The target is a proteophosphoglycan from Alphaproteobacteria, or possibly one domain of it: MPPTVASRPRGGPGGRSPRECGDLPFVIRRDGTWLYRGSAINRKELVCLFASVLRREEDGSWWLQTPAERGRIEVEDAPFVAVELDWTGEGRRQVLSFRTNVDQVVTAGPDHPIRVAHDILTCEPTPYLLVRPGAGHLGIEARINRAVYYELVALAVPEWVGCRRMLGVWSQGHFFPLGELPTGEE

The starting minibinder has the sequence: LKEVERQLEENERRIYEHLGRPGSKVTYEEMQDLLPNDPELARLFREYYRLLKQYHAAEARERAERARQ

Predicted complex (target, then binder):
């Protein structure tokens, strides 16, 4: 019966929270490689399984969380990398689908937007795709690799967004800007 | 290393069978729906992490042995 803090178990029977294991020695590198204790994990099935239990907390920290255990890990940039692009349709009816290095398939659209950010260290633009929501306002994203980004640029069209002329891509009826174009009129 | 790989494969199979998805990966959303009241899944994941540690050690041992040849 201890229904109080004095019992110290988390939750009641059948409602337990995962046991916190502190820091786990995993690193997800910017290129999507998973390291365990500094060594690359070469078994893709293992990486894919742990990717399925990856969480992002409201404070931006990254965790692996299973029914029994949770532990904090390090992610250098985004935890996933978009490595393939397919598309169907034309113009505003175009639909873009990405595949990540852990075999997620994600269709760009209002629930999975493409965004471009500037890398703080290099000032280069870096494109990202939202894969799934995290806790709070933070997303779990895939970095779009350079080869796939060049494919996006090849599909890009100019559009006016307000008074700005943007080069970008359509998917699921939404326009995702990739960069600003100079205006020829002003 | 091959024996640990076989054990990892078997544990993966048991996890996916337990989730009703033999041969398939589950999404994050499906995994969250299956938590938190699954002590057998918890045991399977604890065993899987134990096997990962053994895999890491075995791989390191094989790498060191190849470097001596």
């Amino acid at each position: 019966m201890p229904p109080t803090v004095a019992s110290r178990p988390r939750g009641g029977p059948g409602g337990r929270s995962p046991r916190e294991c502190g820091d786990l020695p995993f690193v997800i590198r910017r290129d999507g490689t998973w390291l365990y204790r500094g060594s690359a994990i070469n078994r893709k099935e293992l990486v894919c399984l742990f990717a399925s239990v990856l969480r992002r907390e409201e404070d931006g920290s990254w965790w692996l969380q299973t029914p029994a255990e949770r532990g904090r890990i390090e992610v250098e940039d985004a935890p996933f990398v978009a490595v393939e692009l397919d598309w169907t349709g034309e113009g505003r009816r175009q639909v873009l689908s990405f595949r990540t290095n852990v075999d997620q398939v994600v269709t760009a659209g209002p629930d999975h937007p493409i965004r471009v950010a500037h890398d703080i260290l290099t000032c280069e633009p870096t494109p990202y795709l939202l894969v799934r929501p995290g806790a709070g306002h933070l997303g779990i994203e895939a970095r779009i690799n350079r080869a796939v980004y060049y494919e996006l640029v090849a599909l890009a069209v100019p559009e006016w967004v307000g008074c700005r002329r943007m080069l970008g891509v359509w998917s699921q009826g939404h326009f995702f800007p990739l960069g600003e174009l100079p205006t020829g009129e002003e | 290393l091959k024996e640990v790989e076989r054990q990892l494969e078997e544990n993966e199979r048991r996890i996916y069978e337990h989730l009703g998805r033999p041969g398939s990966k589950v999404t994050y959303e499906e995994m969250q729906d299956l938590l938190p009241n699954d002590p057998e899944l918890a045991r399977l994941f604890r065993e899987y992490y134990r096997l990962l540690k053994q895999y890491h050690a075995a791989e390191a041992r094989e790498r060191a042995e190849r470097a001596r040849q």

All structures and effects on binding described here are computational predictions rather than measurements.

The first candidate carries G23V, at a binder loop glycine with no stable target contact. Predicted affinity improves, and this becomes the baseline. The valine lies against target C48 and L49, probably covering hydrophobic surface that glycine cannot. The pose also shifts: binder Q32 and P36 reach target P67, Q32 hydrogen-bonds to the backbone of target Q65, and binder Y16, K25 and M31 lose contacts.

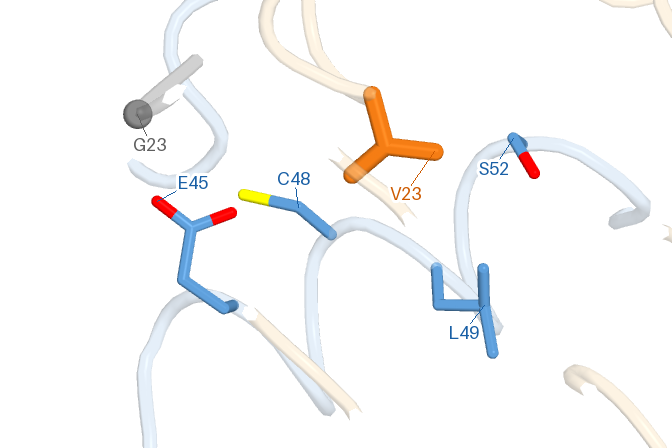
G23V near target C48 and L49, with the old binder laid onto the new pose, the old residue gray, the new orange and the target's residues blue. Only one of the repeated predictions is pictured each time, with dashes for its possible hydrogen bonds; only those that persist from model to model count as bonds in the text.

In the same loop, K25Y replaces a lysine that grazes target D103 and V105. With K25Y, the binder is predicted to grip far worse. The candidate cannot be placed reliably on the target, so no contacts explain the loss.

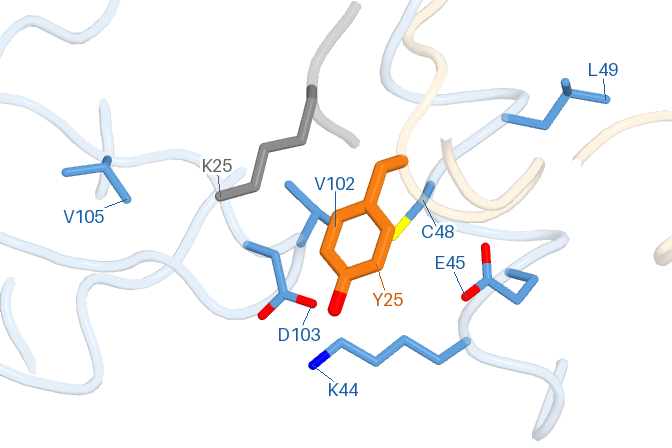
K25Y laid onto the baseline pose, near target C48, D103 and V105.

K25E reverses the charge of that lysine beside target D103 and V105. The computed affinity trails the baseline's by a wide margin, again with an uncertain pose. Both replacements remove a positive charge near the acidic D103, so the lysine may supply a useful attraction.

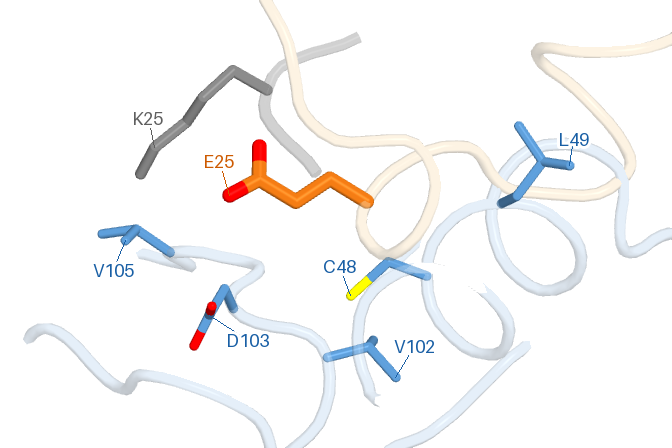
K25E laid onto the baseline pose, near target V102, D103 and V105.

L35F+Y49L alters a helix 2 leucine touching target T66 and P67, and a helix 3 tyrosine touching target F26 and Y36. Predicted affinity is severely compromised. The phenylalanine adds target V53, the new leucine trades target Y36 for F50, and binder Y28 leaves target L54 and R55. Lost aromatic packing may outweigh the gains, though neither mutation is isolated.

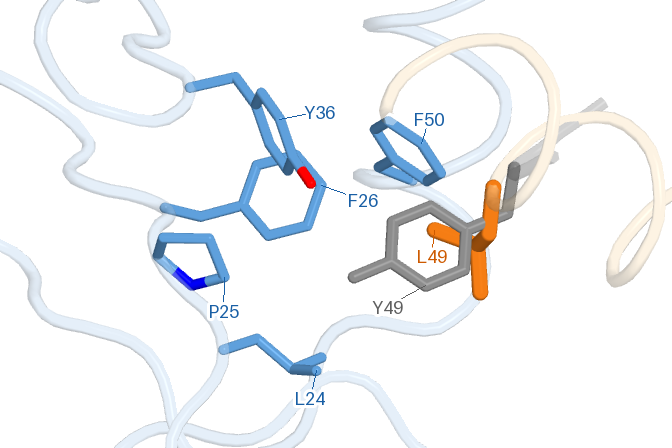
Y49L beside target F26, Y36 and F50.

L8S+H56E changes a helix 1 leucine resting on target R43 and a helix 3 histidine against target Y36 and R37. The modelled grip is worse. Both new residues keep those partners, and binder Y49 adds target F50, so the contacts leave the decline unexplained.

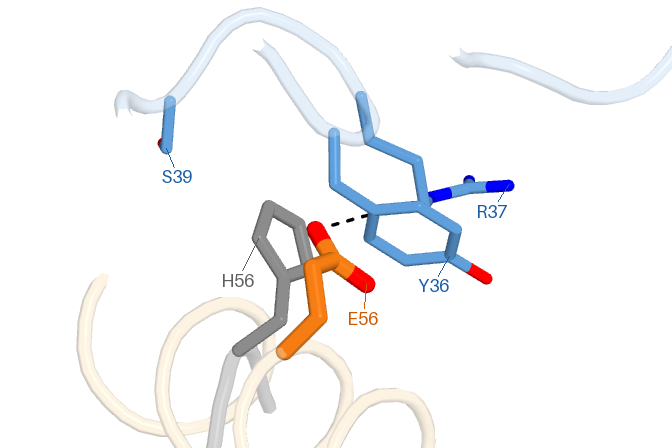
H56E beside target Y36, R37 and S39.

E9P+N37Y replaces a helix 1 glutamate salt-bridged to target R43 and a helix 2 asparagine without a lasting partner. The expected affinity falls far below the baseline's, and no dependable pose emerges. Proline cannot form the bridge and may distort the helix, although the tyrosine could also contribute.

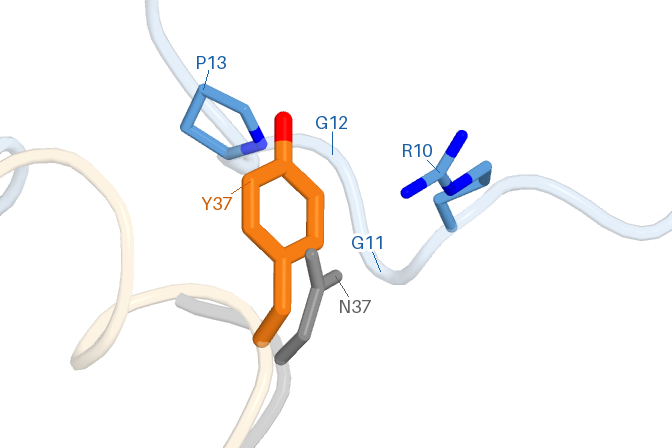
N37Y laid onto the baseline pose, near target R10, G11, G12 and P13.

V26Y+R46L changes a loop valine that brushes target S52 and a helix 3 arginine with no persistent contact. Computed affinity is greatly reduced. The tyrosine finds no steady partner, and the leucine only skims target E69. Binder E12 now lies close to target E45, so repulsion between these acids may play a part.

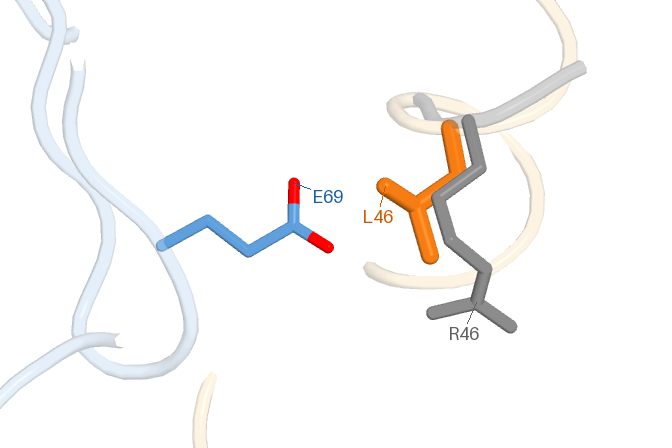
R46L beside target E69.

E12L replaces the helix 1 glutamate that forms a salt bridge with target R43 and lies against target E45. The binder is predicted to hold far less tightly. Leucine still meets E45, but the bridge disappears, as does the contact of binder L8 with R43. The charge pairing therefore appears important.

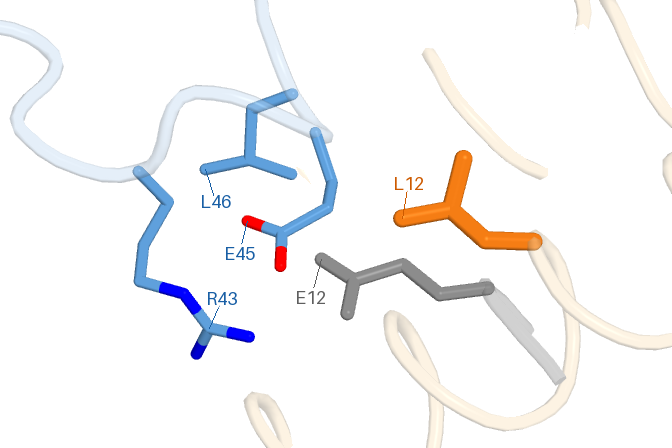
E12L beside target R43, E45 and L46.

L8Q+Q32I alters the leucine on target R43 and a helix 2 glutamine that hydrogen-bonds to the backbone of target Q65 while touching T66 and P67. The predicted affinity lags far behind the baseline's, and the pose is unresolved. An isoleucine side chain cannot make that hydrogen bond, a plausible cause that this pair does not isolate.

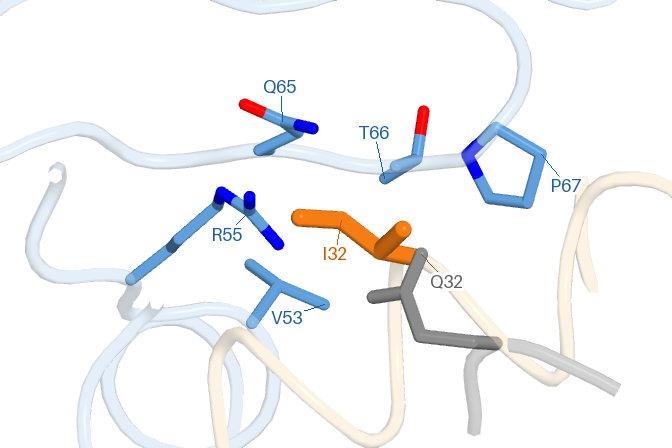
Q32I laid onto the baseline pose, near target Q65, T66 and P67.

V23Y+L52F enlarges the loop valine on target C48 and L49, and a helix 3 leucine nestled among target F26, Y36, I41, L46 and F50. Modelled affinity is compromised. Both rings retain those partners, but binder Y49 and K53 lose target Y36, even as binder H56 hydrogen-bonds to its backbone. Extra bulk at either site may disturb neighbouring packing.

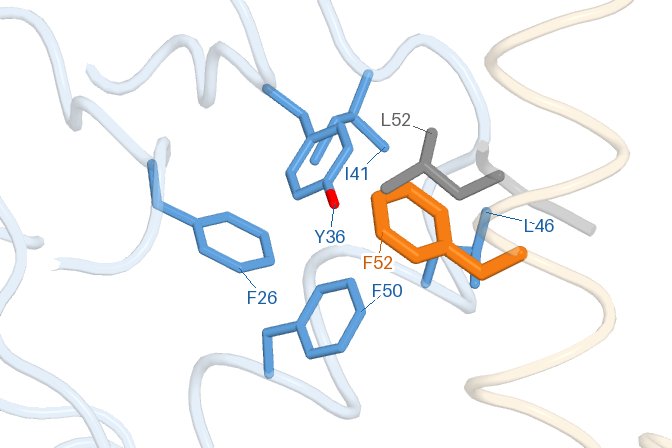
L52F among target F26, Y36, I41, L46 and F50.

E9D+P36A shortens an acid paired with target R43 and replaces a helix 2 proline against target P67. The binder is predicted to grip better, and both mutations enter the baseline. Aspartate keeps the bridge and alanine keeps P67, while binder F45 and Y49 gain target F50. Alanine may suit the helix better, but the credit cannot be divided.

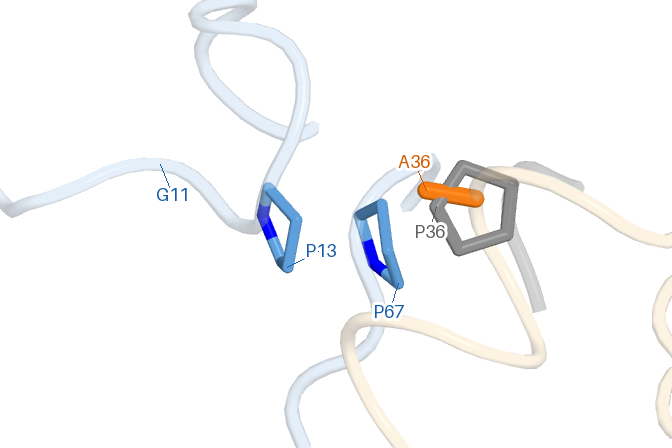
P36A beside target G11, P13 and P67.

Y28F removes the hydroxyl from a helix 2 tyrosine lying across target V53, L54, R55 and R132. The computed affinity roughly equals that of the baseline, which is retained. Phenylalanine keeps all these partners except R132, suggesting that the ring does most of the work.

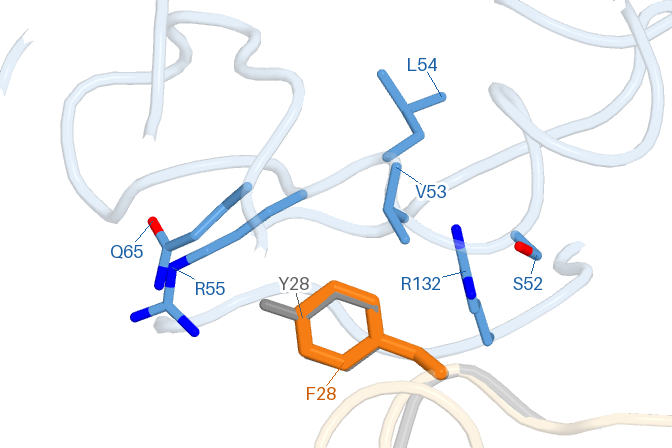
Y28F beside target V53, L54, R55 and R132.

L8Q+Y48A changes the leucine on target R43 and a helix 3 tyrosine that contacts target E45, L46 and L49 and hydrogen-bonds to the L46 backbone. Predicted affinity improves, and both mutations are carried forward. Glutamine stays on R43 and alanine only grazes L46 and L49, while binder I15 gains target L49 and binder M31 gains target S52. Removing the ring may let the helices settle differently, although the glutamine could share responsibility.

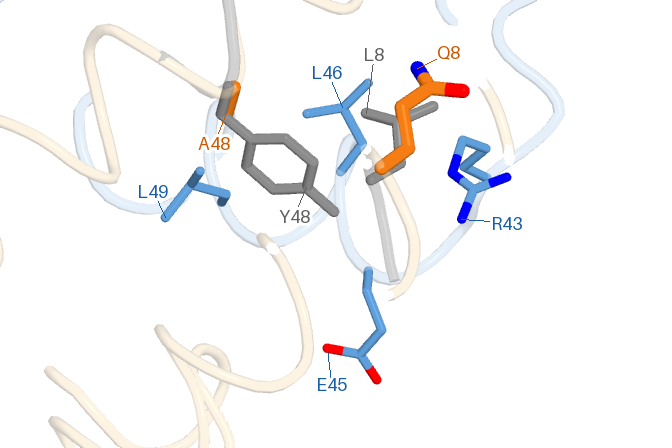
L8Q+Y48A beside target R43, E45, L46 and L49.

E12K+V23K puts lysines in place of the glutamate bridged to target R43 and the valine on target C48 and L49. The expected grip is weaker. Binder K23 keeps the valine's partners, and binder K12 touches target E45 but loses the bridge. That loss, or a charge on hydrophobic surface, could account for the decline.

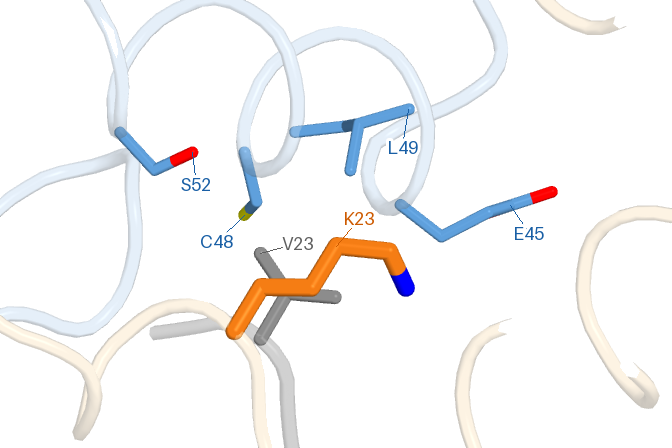
V23K beside target E45, C48, L49 and S52.

I15L rearranges the branching of a helix 1 side chain resting on target L49. The modelled affinity about matches the baseline's, and isoleucine stays. Leucine meets L49 only lightly, which suggests that close packing here matters little.

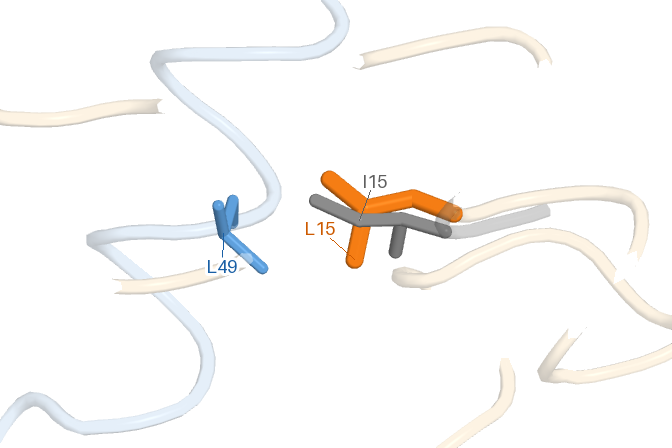
I15L beside target L49.

H56E, now alone, replaces the histidine against target Y36 and R37. Predicted affinity is essentially unaltered, and the baseline stands. Glutamate keeps both partners and forms a salt bridge with R37, while binder R63 hydrogen-bonds to target S39. The cost of shedding water may offset these bonds. This hints that serine drove the predicted loss in L8S+H56E, though that candidate had a different baseline and lacked this bridge.

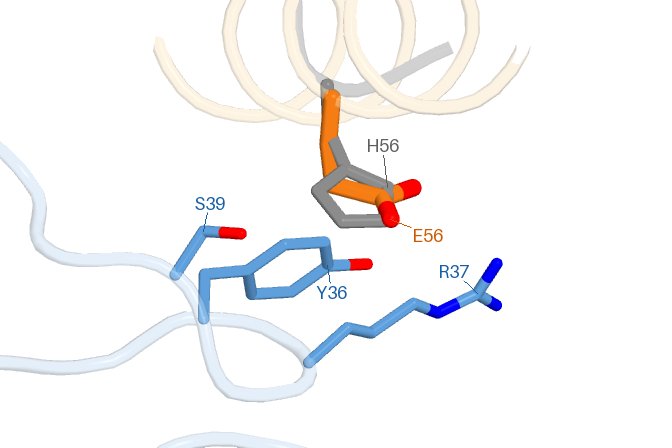
H56E beside target Y36, R37 and S39.

The best design overall carries L8Q+E9D+G23V+P36A+Y48A and is predicted to bind far better than the start, with a confidently modelled interface. Its sequence is: LKEVERQQDENERRIYEHLGRPVSKVTYEEMQDLLANDPELARLFREAYRLLKQYHAAEARERAERARQ

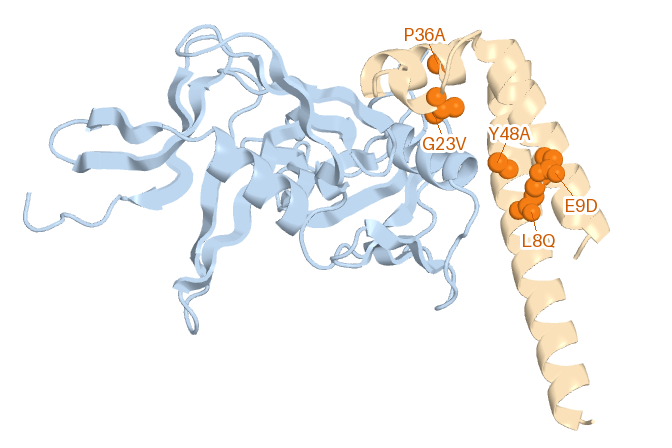
The final complex, with the target pale blue, the binder pale orange and the side chains that differ from the start as orange spheres.

The predictions favor a binder that covers the target's hydrophobic surface around F26, Y36, L49 and F50, using aromatic F45 and Y49 and aliphatic L52 from its third helix. They also favor a compact hydrophobic residue at binder position 23 against target C48 and L49, where valine gives the only gain traceable to a single mutation. Binder helix 2 contributes an aromatic ring at 28, with or without a hydroxyl, a glutamine at 32 for the backbone of target Q65, and leucine at 35 and alanine at 36 against target P67. The preferred charges are acids at binder positions 9 and 12, facing target R43, and lysine at 25. Alanine suffices at binder position 48, at least alongside glutamine at 8, while positions 15 and 56 tolerate the substitutions tried.

The predictions argue against replacing binder E12 or K25 with neutral or oppositely charged residues. Less certainly, because the mutations come in pairs, they disfavor proline at binder position 9, larger aromatics at 23, 26, 35 or 52, and removal of the amide at 32 or the ring at 49.